# Fitting a helical minibinder to a FimD/PapC C-terminal domain

The target, a FimD/PapC C-terminal domain-containing protein from Pseudomonas, presents strands and loops where greasy side chains mingle with polar and charged ones. Burying greasy groups is favourable, but stripping water from polar groups is costly unless they find new partners. An 88-residue helical minibinder has to balance the two.

Target sequence: MVKAGFSARKVQRLVITARNSDGEPLPFGAQVSDATGKPLGIVGQAGQFMLGTTHNIQILHVRWGEKPAEQCQLHLDADSQPEEQGYQIRESACL

Starting binder: DEEREFFKEMLYFFAQNPEDDPKATLKLIKRIIEMFPDLSYKELRELVKELLEFLIKRAKSRGRISPSDMVAINFLYAFLEYLDEEEQ

In silico complex, binder last:
Amino acid sequence: MVKAGFSARKVQRLVITARNSDGEPLPFGAQVSDATGKPLGIVGQAGQFMLGTTHNIQILHVRWGEKPAEQCQLHLDADSQPEEQGYQIRESACL
Amino acid sequence: DEEREFFKEMLYFFAQNPEDDPKATLKLIKRIIEMFPDLSYKELRELVKELLEFLIKRAKSRGRISPSDMVAINFLYAFLEYLDEEEQ
């Protein structure tokens, strides 16, 4: 996938492997949104989700149920290393 | 545009490692579609077909298909089936 490049575009994608405080991957199908509730991603296998453009996004909200314990927040480091065309993979805690 | 490219990239990302449970797979398909409300079902079908054609053409060029790409192709056909049923 990283080299699939269905278009020769230069948009950098970010893939995050998210884990809870116990080190377990977040649940498959969990919804990822920004602070306003706008959907930004969906958690797939092994706690991984892909984001499109992350301009101005510092905090992600992840939710997989209605209970307070069925959600967490993940902080994006705005600096990020510059990446080549394709996508960048990071691991992050969701607390 | 960038939204159409993101859809294909995200779809391929998920298609290579779908959940084993068919109900979870259906839920994933619905959520992916919901992320792109500005894309009509016709446009989504076109994009899924483009990705399918790319994977199939690549497999023919290589004379083989990787296990992950076989899984992805199967998922993409399921995605098309869902779109056809919902457009009815």
């Amino acid at each position: 996938m990283v080299k699939a490049g269905f278009s020769a575009r230069k948009v950098q994608r970010l893939v995050i492997t998210a884990r809870n405080s116990d080190g377990e991957p977040l649940p498959f199908g969990a919804q990822v949104s920004d602070a306003t509730g706008k959907p930004l991603g969906i958690v797939g296998q092994a706690g991984q989700f892909m984001l499109g453009t992350t301009h101005n996004i510092q905090i992600l909200h992840v939710r997989w149920g209605e209970k307070p314990a069925e959600q967490c927040q993940l902080h994006l480091d705005a600096d990020s290393q510059p990446e080549e065309q394709g996508y960048q993979i990071r691991e992050s805690a969701c607390l | 545009d960038e939204e159409r490219e993101f859809f294909k990239e995200m779809l391929y990302f998920f298609a290579q490692n779908p959940e084993d449970d068919p109900k979870a797979t259906l839920k994933l398909i619905k959520r992916i579609i919901e992320m792109f409300p500005d894309l009509s079902y016709k446009e989504l079908r076109e994009l899924v077909k483009e990705l399918l054609e790319f994977l199939i053409k690549r497999a023919k060029s290589r004379g083989r298909i990787s296990p992950s790409d076989m899984v992805a192709i199967n998922f993409l056909y399921a995605f098309l089936e869902y779109l056809d049923e919902e457009e009815q």

All structures and effects described here are computed predictions, not measurements, and real binding may differ. Each variant is compared with the baseline, the best design up to that point. Substitutions are always in the binder, and residues belong to the binder unless marked as the target's.

## The helices

Does F13M, in helix 1, improve binding to the target?

Result: No, it is predicted to be roughly neutral. The model cannot place the binder reliably with either aromatic Phe13 or flexible methionine, so there are no contacts to compare. Phe13 stays.

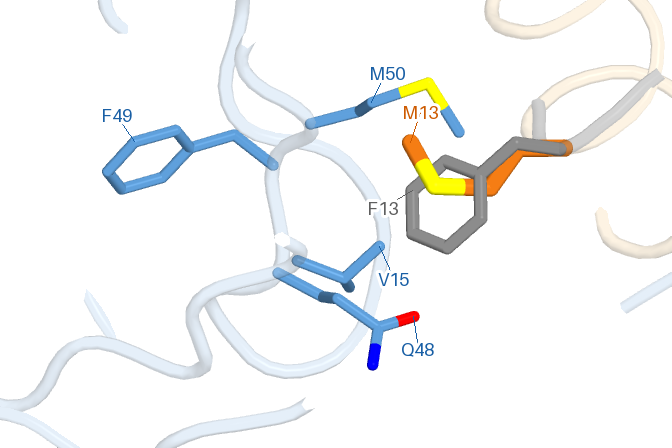
F13M near target Val15, Gln48, Phe49 and Met50, with the old side chain gray, the new one orange and target residues blue. In every panel, a dashed line is a polar contact in that particular model; only those that persist from model to model count as bonds in the text.

How does A24L, in helix 2, affect recognition of the target?

Result: Predicted recognition improves, and this becomes the baseline. With Ala24 the binder has no dependable placement, whereas Leu24 rests against target Phe28. Leucine probably reaches an aromatic surface that alanine's methyl group is too short to cover.

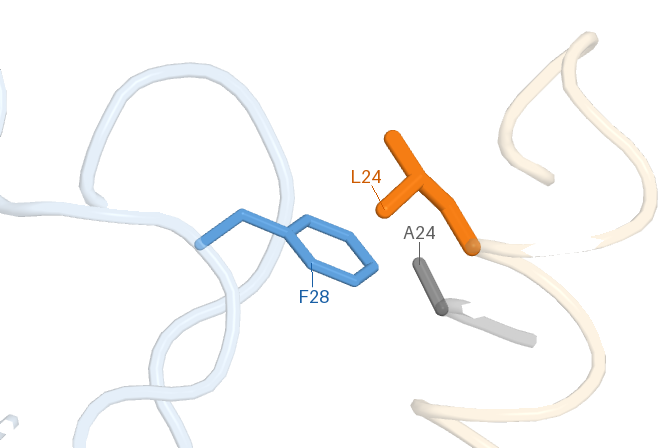
A24L beside target Phe28.

Does the F54Y variant, in helix 3, enhance binding?

Result: No, predicted binding is essentially unaltered. Phe54 lies against target Gly5 and Phe6, while Tyr54, with its added hydroxyl, keeps no consistent contact. This patch seems to contribute little, and Phe54 stays.

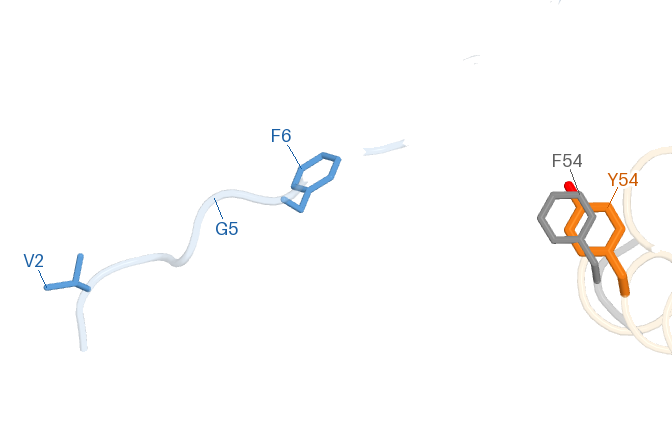
F54Y near target Val2, Gly5 and Phe6.

Would M10F in helix 1, together with L28I in helix 2, tighten or loosen the grip?

Result: Loosen it, the model predicts. In the baseline, Met10 grazes target Gly41 and Met50, and Leu28 meets target Phe28. The variant has no reliable placement. A rigid ring at 10 or a β-branched side chain at 28 could spoil the fit, but their effects cannot be separated. Neither is kept.

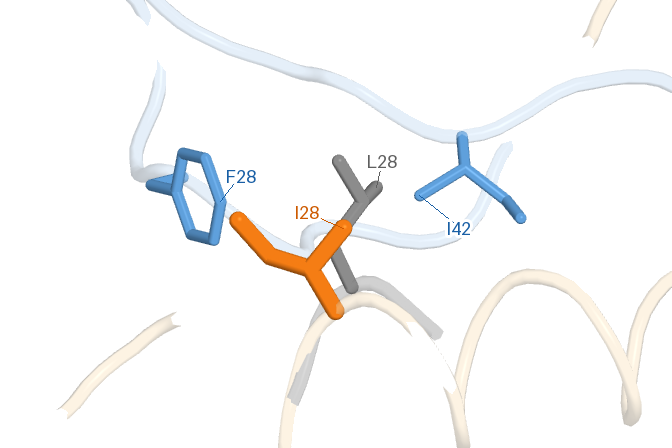
L28I near target Phe28 and Ile42, with the variant laid onto the earlier design's pose.

Is F54Y, paired with S68K in helix 4, likely to make the binder stickier?

Result: No, stickiness is predicted to be about unchanged. This time Tyr54 keeps the contact with target Phe6, though not with target Gly5, and Phe13 gains one with target Tyr87. Neither serine nor lysine at 68 engages the target consistently, so the new charge has no evident partner. The baseline stands.

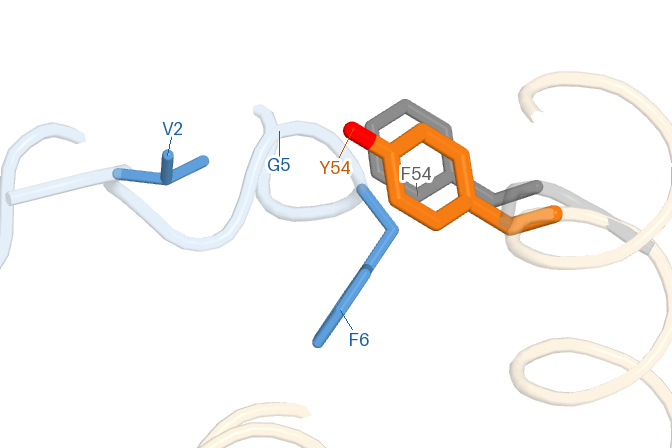
F54Y beside target Val2, Gly5 and Phe6.

## The connecting loop and its flanking helices

What does E19T, in the loop between helices 1 and 2, do to complex formation?

Result: Complex formation is predicted to be favoured, and Thr19 joins the baseline. Glu19 touches target Phe28 and Gln45, forming a hydrogen bond with the latter. Thr19 keeps only the Phe28 contact, while Phe13 settles against target Gln48 and Phe49. A small, uncharged side chain may suit the neighbouring ring well enough to outweigh the lost hydrogen bond.

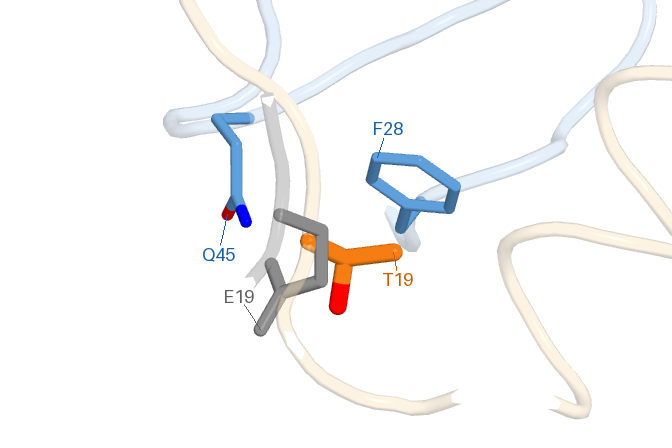
E19T near target Phe28 and Gln45.

Does L24F, in helix 2, improve binding?

Result: No, it makes predicted binding worse. Leu24 sits against target Phe28, but Phe24 only brushes it. Since leucine also outperforms alanine, this spot seems to reward a particular shape more than sheer hydrophobic bulk. Leu24 stays.

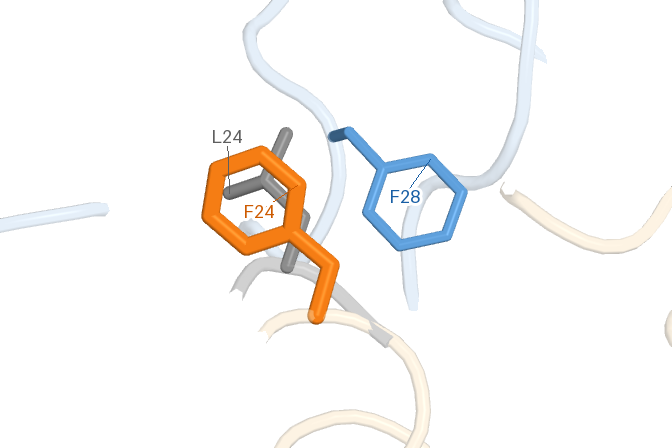
L24F beside target Phe28.

How does E5K, in helix 1, affect recognition?

Result: Predicted recognition looks essentially the same. Glu5 contacts target Arg9, whereas Lys5 just skims target Arg13. Meanwhile Glu2 forms a salt bridge with target Arg13, which may offset placing a positive charge near arginines. The substitution is not kept.

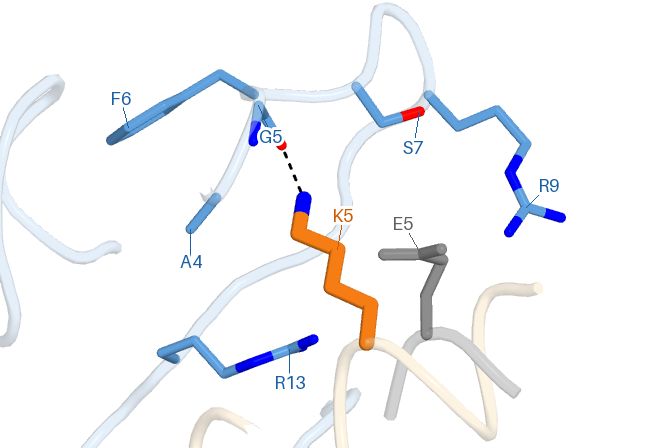
E5K near target Ala4, Gly5, Phe6, Ser7, Arg9 and Arg13.

Does the F6R variant, also in helix 1, enhance binding?

Result: No, it sharply reduces predicted binding. The binder's Phe6 nestles among target Arg13, Met50, Leu51 and Gly52, and with arginine the model finds no trustworthy arrangement. The likely cost is trading a ring for a positive charge on a largely nonpolar patch that already borders an arginine. Phe6 stays.

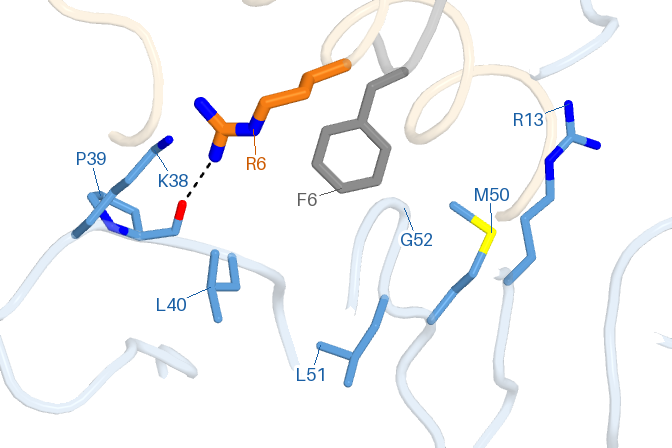
F6R near target Arg13, Lys38, Pro39, Leu40, Met50, Leu51 and Gly52.

Would I32M, in helix 2, tighten or loosen the grip?

Result: Tighten it, by prediction, so Met32 enters the baseline. Both side chains lean on target Ile42, and the contacts do not explain the gain. Unbranched methionine may simply fit more easily or suit the helix better.

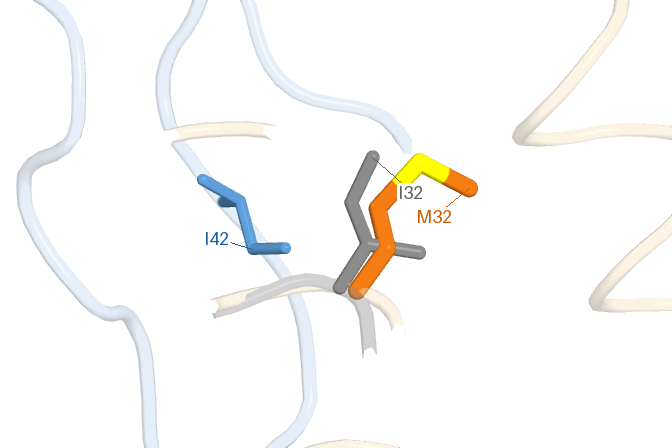
I32M beside target Ile42.

Is A15V, in helix 1, likely to make the binder stickier?

Result: No, the model expects little change. Neither side chain holds a contact with the target, so valine's extra hydrophobic surface has nothing there to cover. Asn17 moves against target Gln45 without apparent benefit. Ala15 stays.

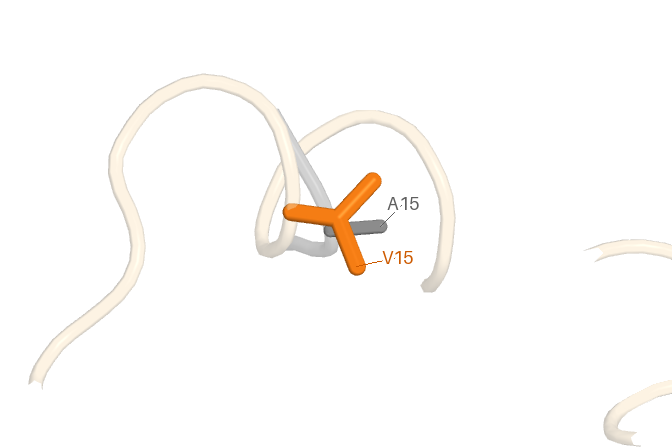
A15V, with no target residue close enough to be drawn.

What does N17G, in the loop, do to complex formation?

Result: Complex formation is predicted to be disfavoured. Asn17 only grazes target Gln45, and Gly17 lightly touches target Phe28 and Gln45. Such faint contacts explain little, but glycine's flexibility may make the loop costlier to hold in shape. Asn17 stays.

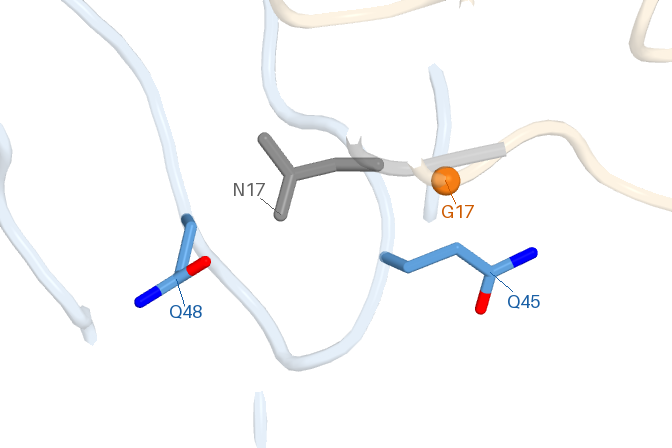
N17G near target Gln45 and Gln48.

## The contacts along the target's strands

Does F6K, in helix 1, improve binding?

Result: No, predicted binding is far worse. Phe6 covers target Arg13, Met50, Leu51 and Gly52, but lysine, like arginine, leaves the binder without a reliable placement. A long, positively charged chain appears to be a poor stand-in for the ring, which is retained.

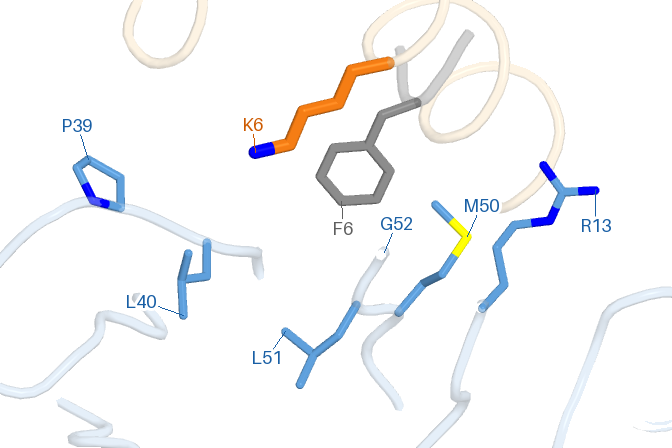
F6K near target Arg13, Pro39, Leu40, Met50, Leu51 and Gly52.

How do R31T and M35I, both in helix 2, affect recognition?

Result: Predicted recognition improves, and both are carried forward. Thr31 keeps Arg31's contacts with target Gln31 and Ile42 but gives up its hydrogen bond to the backbone of target Gly29. Lys27 now touches that glycine and supplies the bond instead. Ile35 covers target Pro39, Leu40 and Gly41 as Met35 does, without reaching target Ile42.

Elsewhere, Met32 leaves target Ile42 and Asn17 settles against target Gln45. Shorter side chains may let the helix seat better, though neither substitution can be credited alone.

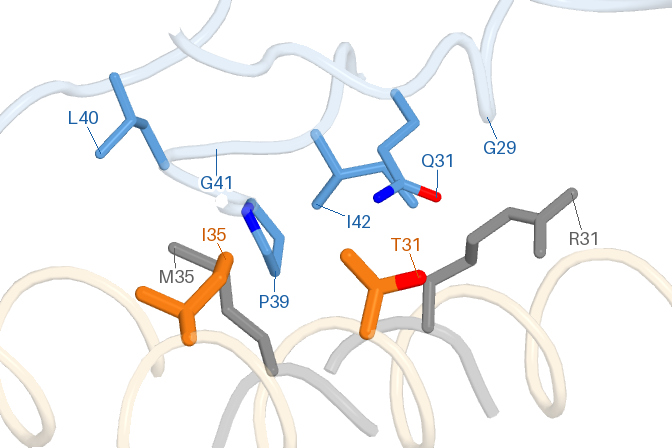
R31T and M35I near target Gly29, Gln31, Pro39, Leu40, Gly41 and Ile42.

Does the variant combining E9D in helix 1 with D69A in helix 4 enhance binding?

Result: Yes, it enhances predicted binding and becomes the baseline. Asp9 preserves Glu9's contact and salt bridge with target Arg13, and also touches target Met50. Position 69 has no consistent target contact before or after. The shorter acid may fit more snugly, but an indirect effect of Ala69 cannot be excluded.

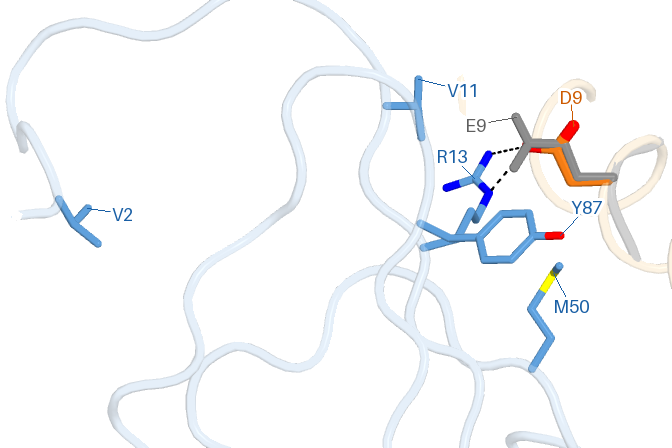
E9D near target Val2, Val11, Arg13, Met50 and Tyr87.

Would the loop substitution N17G tighten or loosen the grip of this baseline?

Result: Loosen it greatly, the model predicts. Asn17 now rests against target Gln45, whereas Gly17 merely skims target Phe28 and Gln45. Pro18 loses its backbone hydrogen bond to target Gln45, Lys27 loses its bond to target Gly29, and Asp9 no longer packs against target Arg13.

New hydrogen bonds, from Asp9 to target Tyr87 and from the Gln16 backbone to target Gln45, evidently do not compensate. The penalty may be larger than before because Asn17 now supports a more developed network. Asn17 stays.

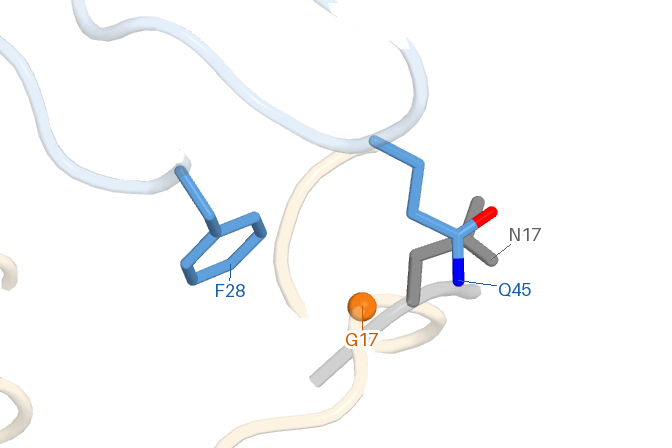
N17G near target Phe28 and Gln45, with the old binder laid onto the new pose.

## What this target wants from a binder

The best design carries E9D, E19T, A24L, R31T, I32M, M35I and D69A. It is predicted to bind far better than the starting design, with a confidently modelled interface.

Final binder: DEEREFFKDMLYFFAQNPTDDPKLTLKLIKTMIEIFPDLSYKELRELVKELLEFLIKRAKSRGRISPSAMVAINFLYAFLEYLDEEEQ

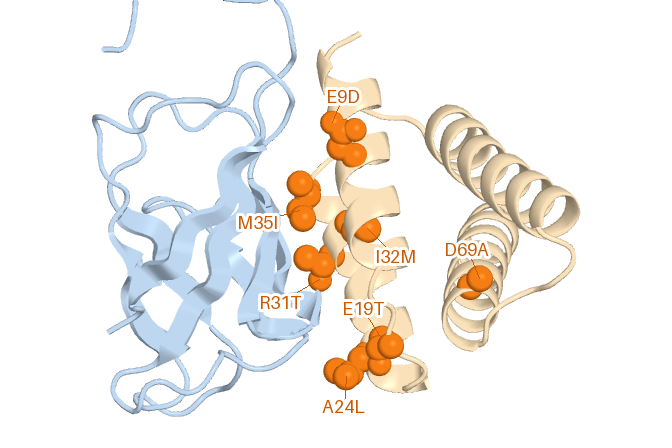
The whole final complex, with the target pale blue, the binder pale orange and side chains that differ from the start as orange spheres.

On helix 1, the predictions favor Phe6 over the target's Met50–Gly52 patch, with an acid at 9 paired with target Arg13. Phe13 covers target Val15 and Gln48–Met50, and Phe14 covers target Ile42 and Gly44, although the need for rings at these positions is not established.

In the loop, they favor Asn17 and the Pro18 backbone against target Gln45, with small, neutral Thr19 beside target Phe28. On helix 2, they favor medium-sized aliphatic Leu24 on that same ring, and methionine at 32. Leu28, Thr31 and Ile35 cover the target's Pro39–Ile42 stretch, while Lys27 bonds to the backbone of target Gly29.

The predictions argue against positive charge at 6, glycine at 17, alanine or phenylalanine at 24, and M10F combined with L28I. The substitutions tried at 5, 15, 54 and 68 make little predicted difference.